# Changing a nanobody against trehalose-6-phosphate synthase

The target was trehalose-6-phosphate synthase from Pseudomonadota.

Target sequence: MKIFRYSDVGLVTPLRDGMNLVAKEYVAAQDPANPGVLVLSQFAGAANELTSALIVNPYDRDEVAAALDRALTMSLAERISRHAEMLDVIVKTILTTGRSASLAT

Starting nanobody, numbered sequentially along the chain: EVQLLESGGGEVQPGGSLRLSCAASGFTISERLMSWYRQAPGKQREWVSTITTTDRLIYAESVKGRFTISRDNAKNTLYLQMSSLRAEDTAVYYCATYNKYSYYYDRDELDYWGQGTLVTVKP

Modelled complex:
């Protein structure tokens, strides 16, 4: 499992549950006007929260390669839209820790 | 089966207003990114606006301040309120959503599209 950052892609592909903070830190570090795309293992617990990431089976090399290709060719509009949602999920969780989380939706 | 059905298009004078609707079935719109796109004759589809599942509203620069995206979760319906319409806003308008598992290299970047509704702003 490896965190890897190209200019436009964050690849967070643990083979079992893990690296959830790393995925969230990647999203939080992006420029919201030109964000990268998160490619995230279906085995990470954060995959249930960051549903706008490109979710992959890390054991399937063809699927990972296809997701990377999709991430590198994704339009700016789609990248902004996906990133804005993930950032809101992350920020809401931080701001409302242990409180109500119903503000989303 | 997922379906998106746009309505509310028509002819309008410059400076006029229209409200577009997108009735969704087969999924819950509050659980997905929902977008409006438009396509003018002879041009590529262009993104107009997105509402996220966290109610963040995002607009293309060309429509910011004139268009408002919203949804009614009880009716499972997405809206686009358009005001101060201009001739360059003439297009077929589509609602759409993204599939998080669509990894095939396909020209269609969105998995689910409506059939579109025509908006014509008279010269």
């Amino acid at each position: 499992m490896k965190i890897f950052r190209y200019s436009d892609v964050g690849l967070v592909t643990p083979l079992r549950d893990g690296m959830n903070l790393v995925a969230k830190e990647y999203v939080a570090a992006q420029d919201p006007a030109n964000p990268g795309v998160l490619v995230l293992s279906q085995f990470a617990g954060a995959a249930n929260e960051l549903t706008s990431a490109l979710i992959v089976n890390p054991y399937d090399r063809d699927e990972v390669a296809a997701a990377l290709d999709r991430a590198l060719t994704m339009s700016l509009a789609e990248r902004i839209s996906r990133h804005a949602e993930m950032l809101d999920v992350i920020v809401k969780t931080i701001l409302t820790t242990g409180r109500s989380a119903s503000l989303a939706t | 089966e997922v379906q998106l059905l746009e309505s509310g298009g028509g002819e309008v004078q410059p400076g006029g207003s229209l409200r577009l609707s997108c009735a969704a079935s087969g999924f819950t719109i509050s659980e997905r990114l929902m977008s409006w796109y438009r396509q003018a004759p002879g041009k590529q589809r262009e993104w107009v606006s997105t509402i996220t599942t966290t109610d963040r509203l995002i607009y293309a620069e060309s429509v910011k301040g004139r268009f408002t995206i919203s949804r009614d979760n009880a009716k499972n319906t997405l809206y686009l309120q358009m005001s101060s319409l201009r001739a360059e806003d003439t297009a077929v308008y589509y609602c759409a959503t993204y599939n998080k598992y669509s990894y095939y290299y396909d020209r269609d970047e969105l998995d689910y599209w409506g059939q579109g509704t025509l908006v014509t702003v008279k010269p």

Every structure described here, and every gain, loss or tie in binding, was computed rather than measured.

1. Modelling proline in place of Tyr104, in the binder's CDR3 loop, suggested better binding. Neither residue made a lasting contact, but the binder shifted: its Asn99 backbone gained a hydrogen bond to target Arg70, and its Ser102 met target Ala67. Proline restricts the backbone, so it may have helped by shaping the loop. This variant became the parent, the design on which further changes were made.

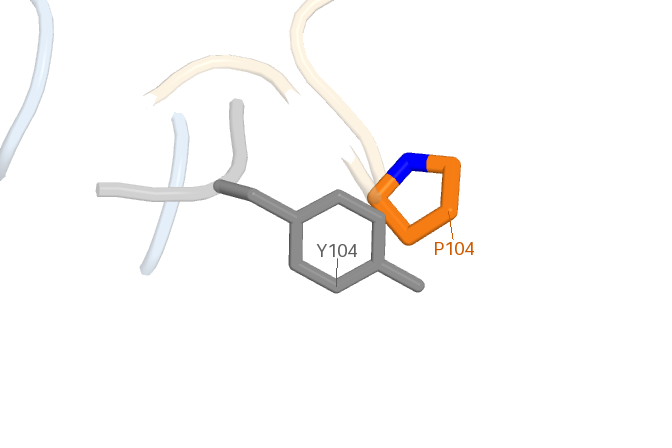
Proline (new side chain, orange) in place of Tyr104 (old, gray), with the old binder overlaid on the new pose and no target residue (blue in other close-ups) near enough to draw. These views use one predicted model apiece and draw its polar contacts as dashes; some don't hold up in repeat predictions, and the text doesn't count them.

2. Applied to the parent, arginine in place of Thr53 in CDR2 and proline in place of Ser102 in CDR3 were predicted to favor binding. Arg53 kept the backbone hydrogen bond to target Glu85, replaced threonine's side-chain bond with a salt bridge, and reached target Thr51 and the Glu49 backbone. Pro102 extended serine's contact with target Ala67 to Val56, Glu63 and Ala66. Either charge pairing or broader packing could explain the gain, and both changes were kept.

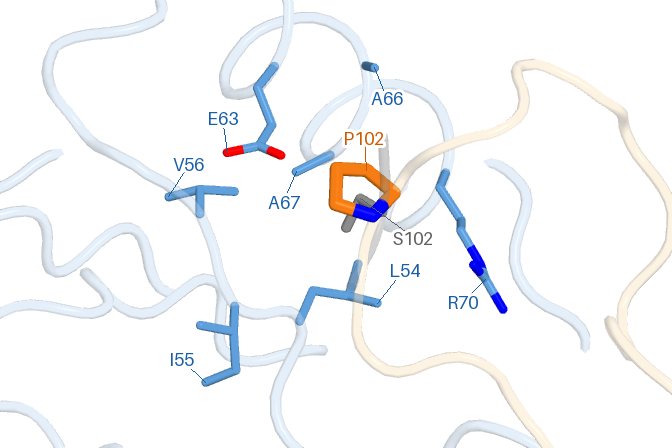
Proline in place of Ser102, with target residues including Val56, Glu63, Ala66 and Ala67.

3. With aspartate in place of Glu31 in CDR1 and isoleucine in place of Arg56 in CDR2, predicted affinity slipped. Position 31 had no stable contact in either form. Arg56 had lain against target Ala84 and formed a salt bridge with Asp88, whereas isoleucine met target Leu87 and Val91 in a different pose. The lost charge pair or the repositioning may have been costly, and the parent was retained.

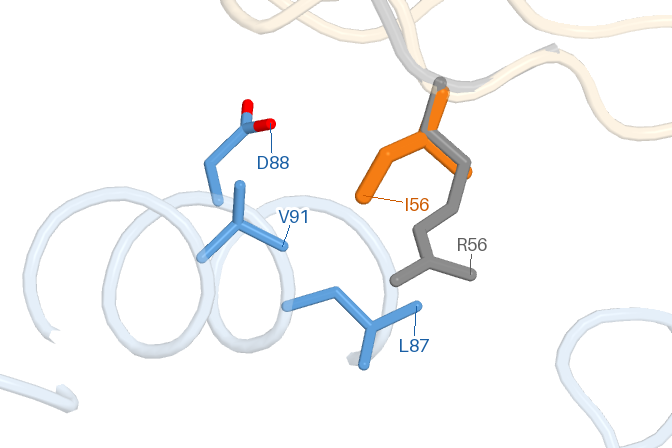
Isoleucine in place of Arg56, overlaid near target Leu87, Asp88 and Val91.

4. Modelling aspartate in place of Glu31 with histidine in place of Tyr98, in CDR3, suggested poorer binding. Position 31 again stayed out of the interface, and histidine rested against target Glu78 as tyrosine had. These contacts did not explain the decline. Neither change was kept.

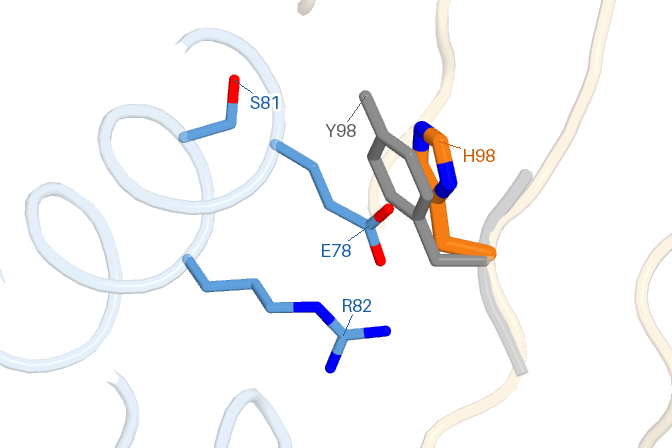
Histidine in place of Tyr98, beside target Glu78, Ser81 and Arg82.

5. Applied to the parent, phenylalanine in place of Tyr101 and glycine in place of Pro102 were predicted to be about neutral. Tyr101 had touched target Ile55 and bonded through its backbone to Arg70. Phenylalanine instead covered target Leu54, Val56, Ala66 and Ala67, much of proline's former patch, while glycine only grazed the surface. One nonpolar ring may have compensated for the loss of the other. The parent stayed unchanged.

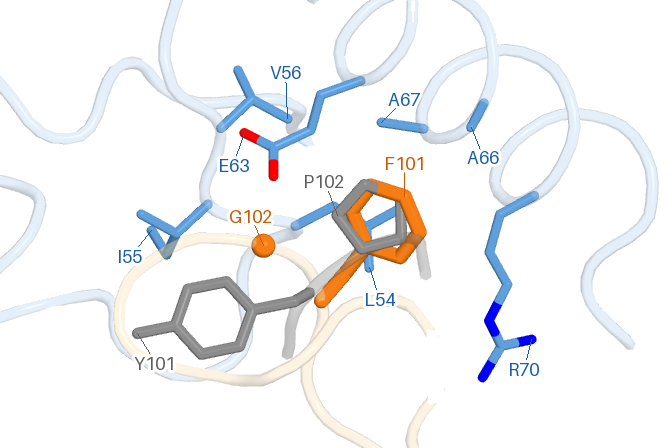
Phenylalanine in place of Tyr101 and glycine in place of Pro102, near target Leu54, Val56, Ala66 and Ala67.

6. Where histidine alone stood in place of Tyr98, computed affinity fell. Histidine stayed against target Glu78 and even added a hydrogen bond to it. Elsewhere, binder Pro104 met target Glu63, while binder Arg56 left target Ala84. Tyrosine's larger ring perhaps fitted better, and an added hydrogen bond need not help when its partners must give up bonds to water. Tyr98 was retained.

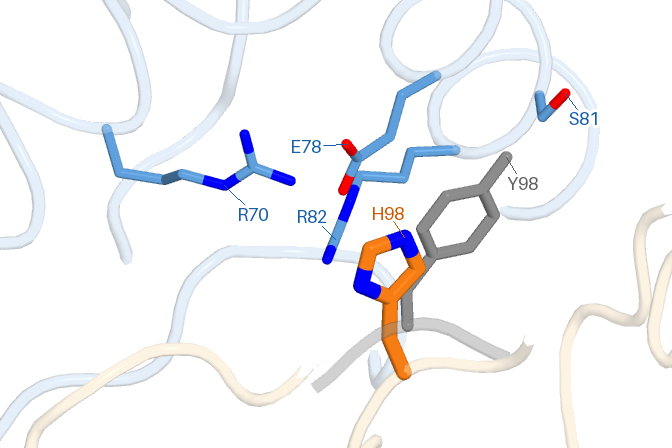
Histidine in place of Tyr98, with target Arg70, Glu78, Ser81 and Arg82.

7. Modelling tyrosine in place of Arg53 and arginine in place of Tyr105, in CDR3, suggested much poorer binding. Tyr53 formed hydrogen bonds to target Thr51 and Glu85, but lost the Glu85 salt bridge and the bond to Glu49. Arg105 traded packing against target Ala66 for a hydrogen bond to Gln42 and a salt bridge with Glu63. Binder Thr52 and Thr54 also gained bonds to target Glu85. The new polar contacts apparently could not replace what was lost at one or both sites, and the pair was dropped.

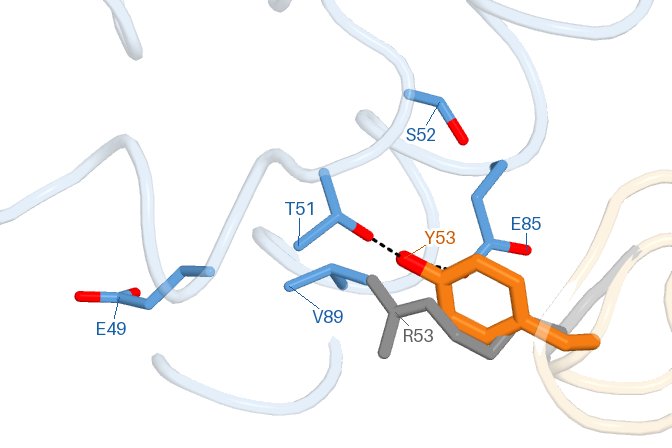
Tyrosine in place of Arg53, near target Glu49, Thr51, Ser52 and Glu85.

8. Applied to the parent, phenylalanine in place of Tyr98 and proline in place of Lys100 were predicted to disfavor binding. Phenylalanine preserved the contact with target Glu78. Proline lost lysine's packing and backbone hydrogen bond with Ile55, on a target strand, and the salt bridge from binder Asp111 to target Arg70 also disappeared. Proline lacks an amide hydrogen and often suits strand pairing poorly, though the missing tyrosine hydroxyl may also have mattered. The parent stood.

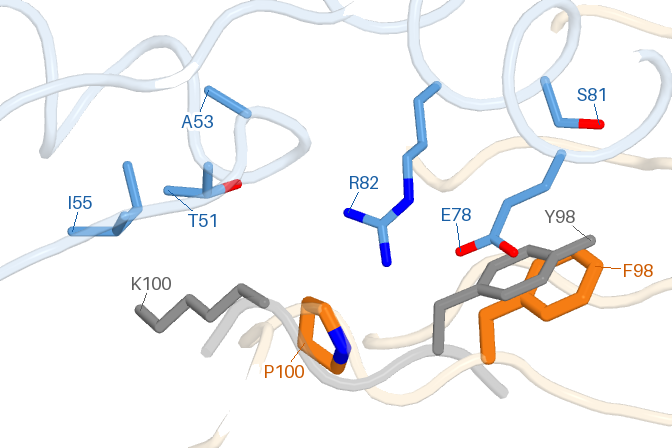
Phenylalanine in place of Tyr98 and proline in place of Lys100, near target Thr51, Ile55, Glu78 and Arg82.

9. With tyrosine in place of Pro102 and asparagine in place of Tyr103, expected affinity slipped. Tyr102 lay against target Ala66, Ala67 and Arg70 and bonded to the Ala66 backbone, but gave up proline's contacts with Val56 and Glu63. Asn103 lost tyrosine's contact with target Glu63, and binder Lys100 lost its backbone bond to target Ile55. The loop may have been drawn away from the strand. Neither change was carried forward.

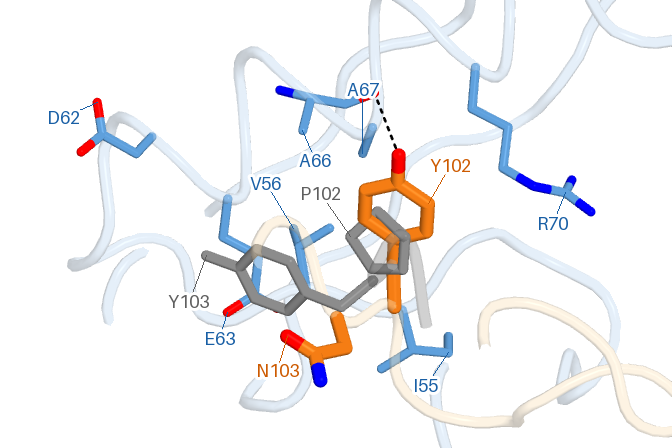
Tyrosine in place of Pro102 and asparagine in place of Tyr103, near target Glu63, Ala66, Ala67 and Arg70.

10. Modelling lysine in place of Asn99 and arginine in place of Tyr103, both in CDR3, suggested better binding. Position 99 kept its backbone bond to target Arg82 but lost that to Arg70, and position 103 left target Glu63 to brush Leu54 and Arg70. The pose shifted, bringing binder Arg53, Ile58 and Tyr101 to target Ser52, Ala84 and Thr51, respectively, while bonds to the target backbone at Glu49 and Ile55 were lost. Neither new side chain formed a salt bridge, so the benefit may have come from this resettling. The variant became the parent.

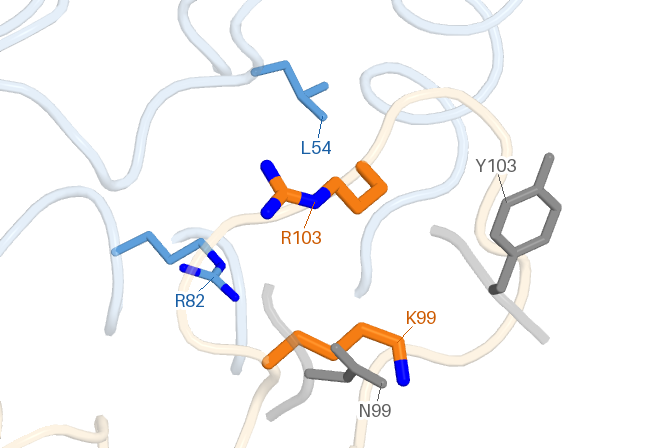
Lysine in place of Asn99 and arginine in place of Tyr103, overlaid near target Leu54 and Arg82.

11. Applied to this parent, isoleucine in place of Arg56 and histidine in place of Tyr98 were predicted to disfavor binding strongly. Arg56 had by now only skimmed target Ala84 and Asp88. Isoleucine settled on target Leu87, and position 98 moved from target Glu78 to Ser81. As the binder shifted, its Thr50 lost a hydrogen bond to target Ser81 and its framework Trp47 left target Ala77, suggesting damage well beyond the changed sites. The variant was set aside.

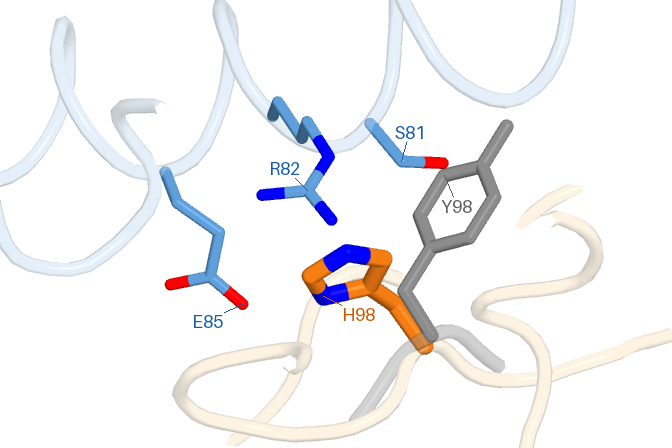
Histidine in place of Tyr98, overlaid near target Ser81, Arg82 and Glu85.

12. With isoleucine in place of Arg56 and aspartate in place of Arg107, in CDR3, predicted affinity fell sharply. Isoleucine found no lasting partner, and position 107, previously free of the target, just grazed its Arg70. Hydrogen bonds from binder Arg53 to target Ser52 and from binder Asp106 to target Arg70 were lost. Making the binder more negative may also have suited this acid-rich surface poorly. The parent was retained.

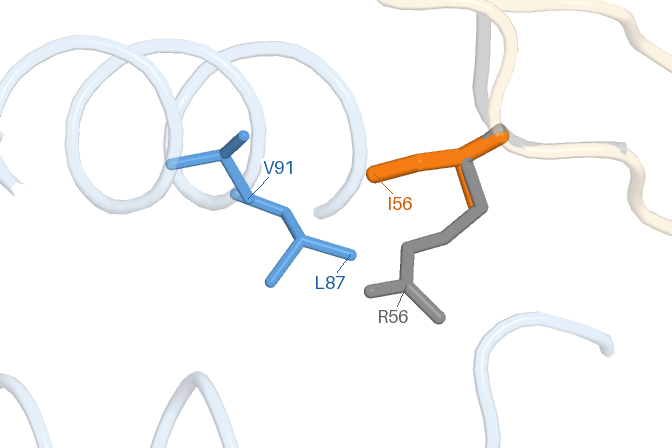
Isoleucine in place of Arg56, overlaid near target Leu87 and Val91.

13. Modelling tyrosine in place of both Pro102 and Pro104 suggested poorer binding. In the parent, Pro102 had nestled against target Ser52, Leu54 and Arg82, and Pro104 against target Glu63, Ala66 and Ala67. Tyr102 moved to target Ala66, Ala67 and Arg70 and paired with the Ile55 backbone, while Tyr104 kept only target Glu63. The shift undid the contacts of binder Arg53 with target Ser52 and binder Ile58 with target Ala84. Compact, rigid residues probably suited the parent's pose better, and both prolines stayed.

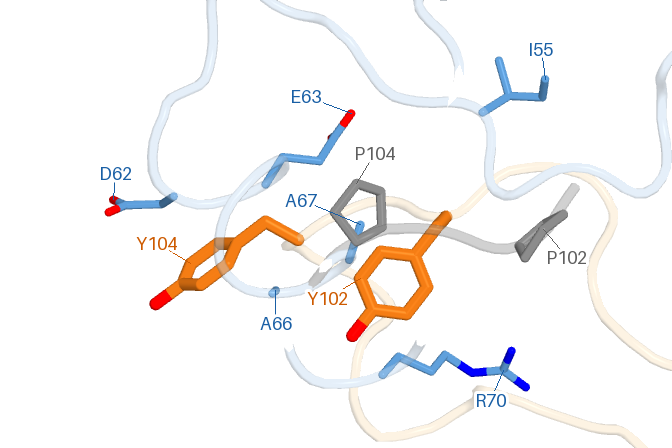
Tyrosines in place of Pro102 and Pro104, overlaid near target Ile55, Glu63, Ala66, Ala67 and Arg70.

14. Applied to the parent, valine in place of Tyr98 and serine in place of Pro102 heavily disfavored binding in the model. Valine still touched target Glu78, but serine gave up proline's packing for a glancing contact with target Ile55. Farther along CDR3, Tyr105, Asp106 and Glu109 lost contacts with target Ala66, Arg70 and Ser75, respectively. This suggested a loosening of the loop, to which either change could have contributed. Both were discarded.

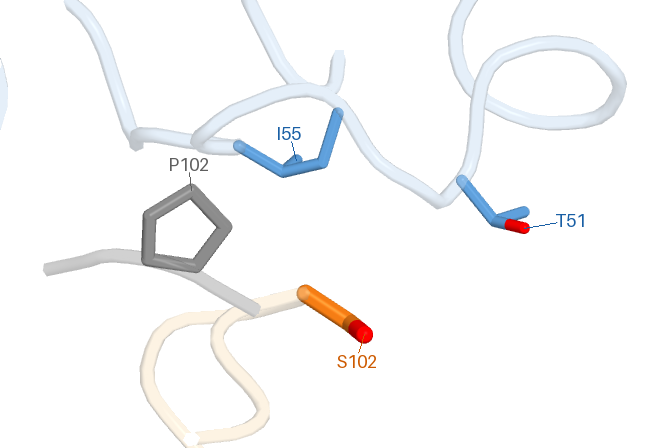
Serine in place of Pro102, overlaid near target Thr51 and Ile55.

15. Where isoleucine alone stood in place of Arg56, computed affinity dropped steeply. Light contact with target Ala84 and Asp88 gave way to packing against Leu87. The pose shifted as in variant 11, and binder Leu33, Trp47 and Thr50 lost their respective contacts with target Arg82, Ala77 and Ser81. This change was thus sufficient for a large predicted loss, perhaps because a branched, nonpolar side chain fitted poorly beside target Asp88. The parent was kept.

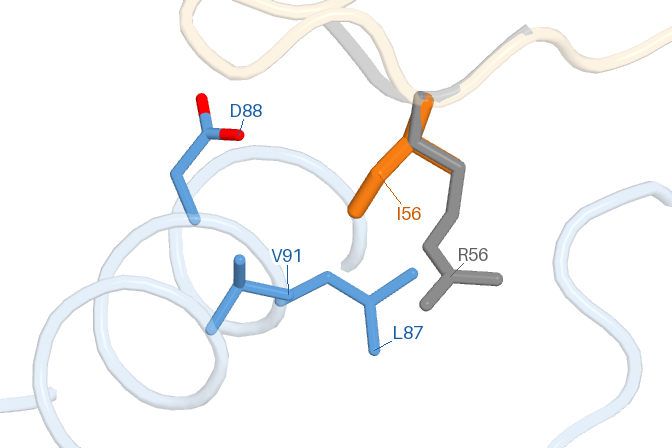
Isoleucine in place of Arg56, overlaid beside target Leu87, Asp88 and Val91.

16. Modelling serine in place of Arg56 and isoleucine in place of Leu110, in CDR3, suggested better binding. Serine, like arginine, only brushed target Ala84 and Asp88, and position 110 had no stable contact in either form. Its neighbor Glu109, however, gained packing against target Ser75 and a hydrogen bond to that residue's backbone. Small, polar serine may have suited the edge of the interface, or Ile110 may have adjusted the loop. Both changes were kept.

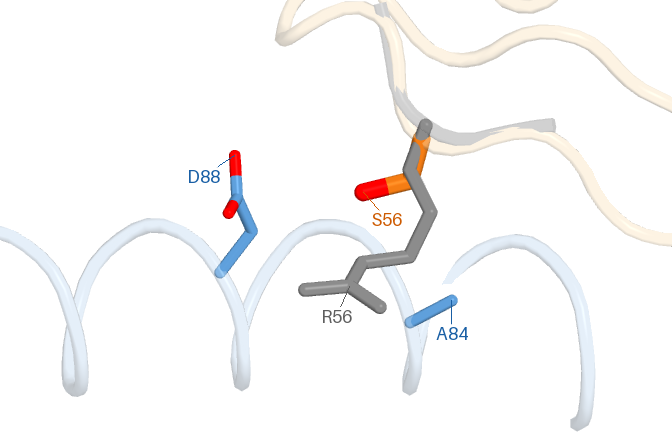
Serine in place of Arg56, beside target Ala84 and Asp88.

Variant 16 was the best overall, with a confidently modelled interface and far better predicted binding than the starting nanobody. It carried Arg53, Ser56, Lys99, Pro102, Arg103, Pro104 and Ile110.

Final sequence: EVQLLESGGGEVQPGGSLRLSCAASGFTISERLMSWYRQAPGKQREWVSTITRTDSLIYAESVKGRFTISRDNAKNTLYLQMSSLRAEDTAVYYCATYKKYPRPYDRDEIDYWGQGTLVTVKP

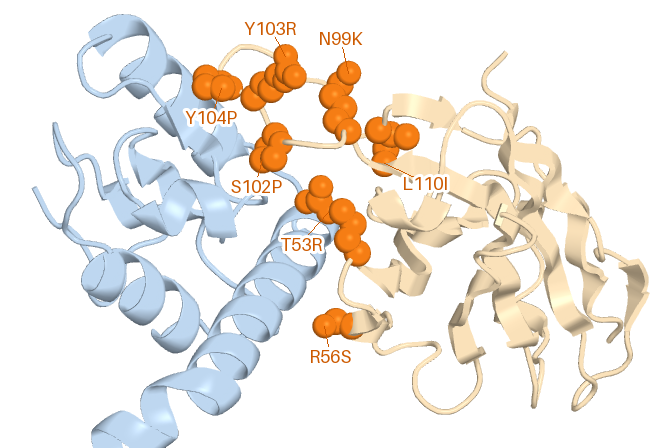
The whole final complex, with the target pale blue, the binder pale orange and side chains that differ from the start as orange spheres.

The predictions favored a binder that matched the target helix from Ala77 to Asp88 in both shape and polarity. On the binder, nonpolar Leu33, Trp47 and Ile58 supplied packing, and the hydroxyls of Thr50 and Thr54 bonded to target Ser81 and Asp88. The long, positive Arg53 paired with target Glu85, and Tyr98 rested on target Glu78. In CDR3, the predictions favored compact prolines at 102, beside target Leu54, and at 104, against target Ala66 and Ala67. Binder Tyr105, Asp106 and Glu109 added hydrogen bonds to target Glu63, Arg70 and Ser75. Of the retained changes, only Pro104 was tested alone.

The predictions argued most directly against isoleucine at binder position 56, where polar arginine and serine were both accommodated, and against histidine at 98. Paired changes also cautioned against proline at 100, tyrosine or serine at 102, and replacing Arg53 and Tyr105 together. In these models, new hydrogen bonds were no guarantee of improvement, and a change was best judged by its effect on the whole interface.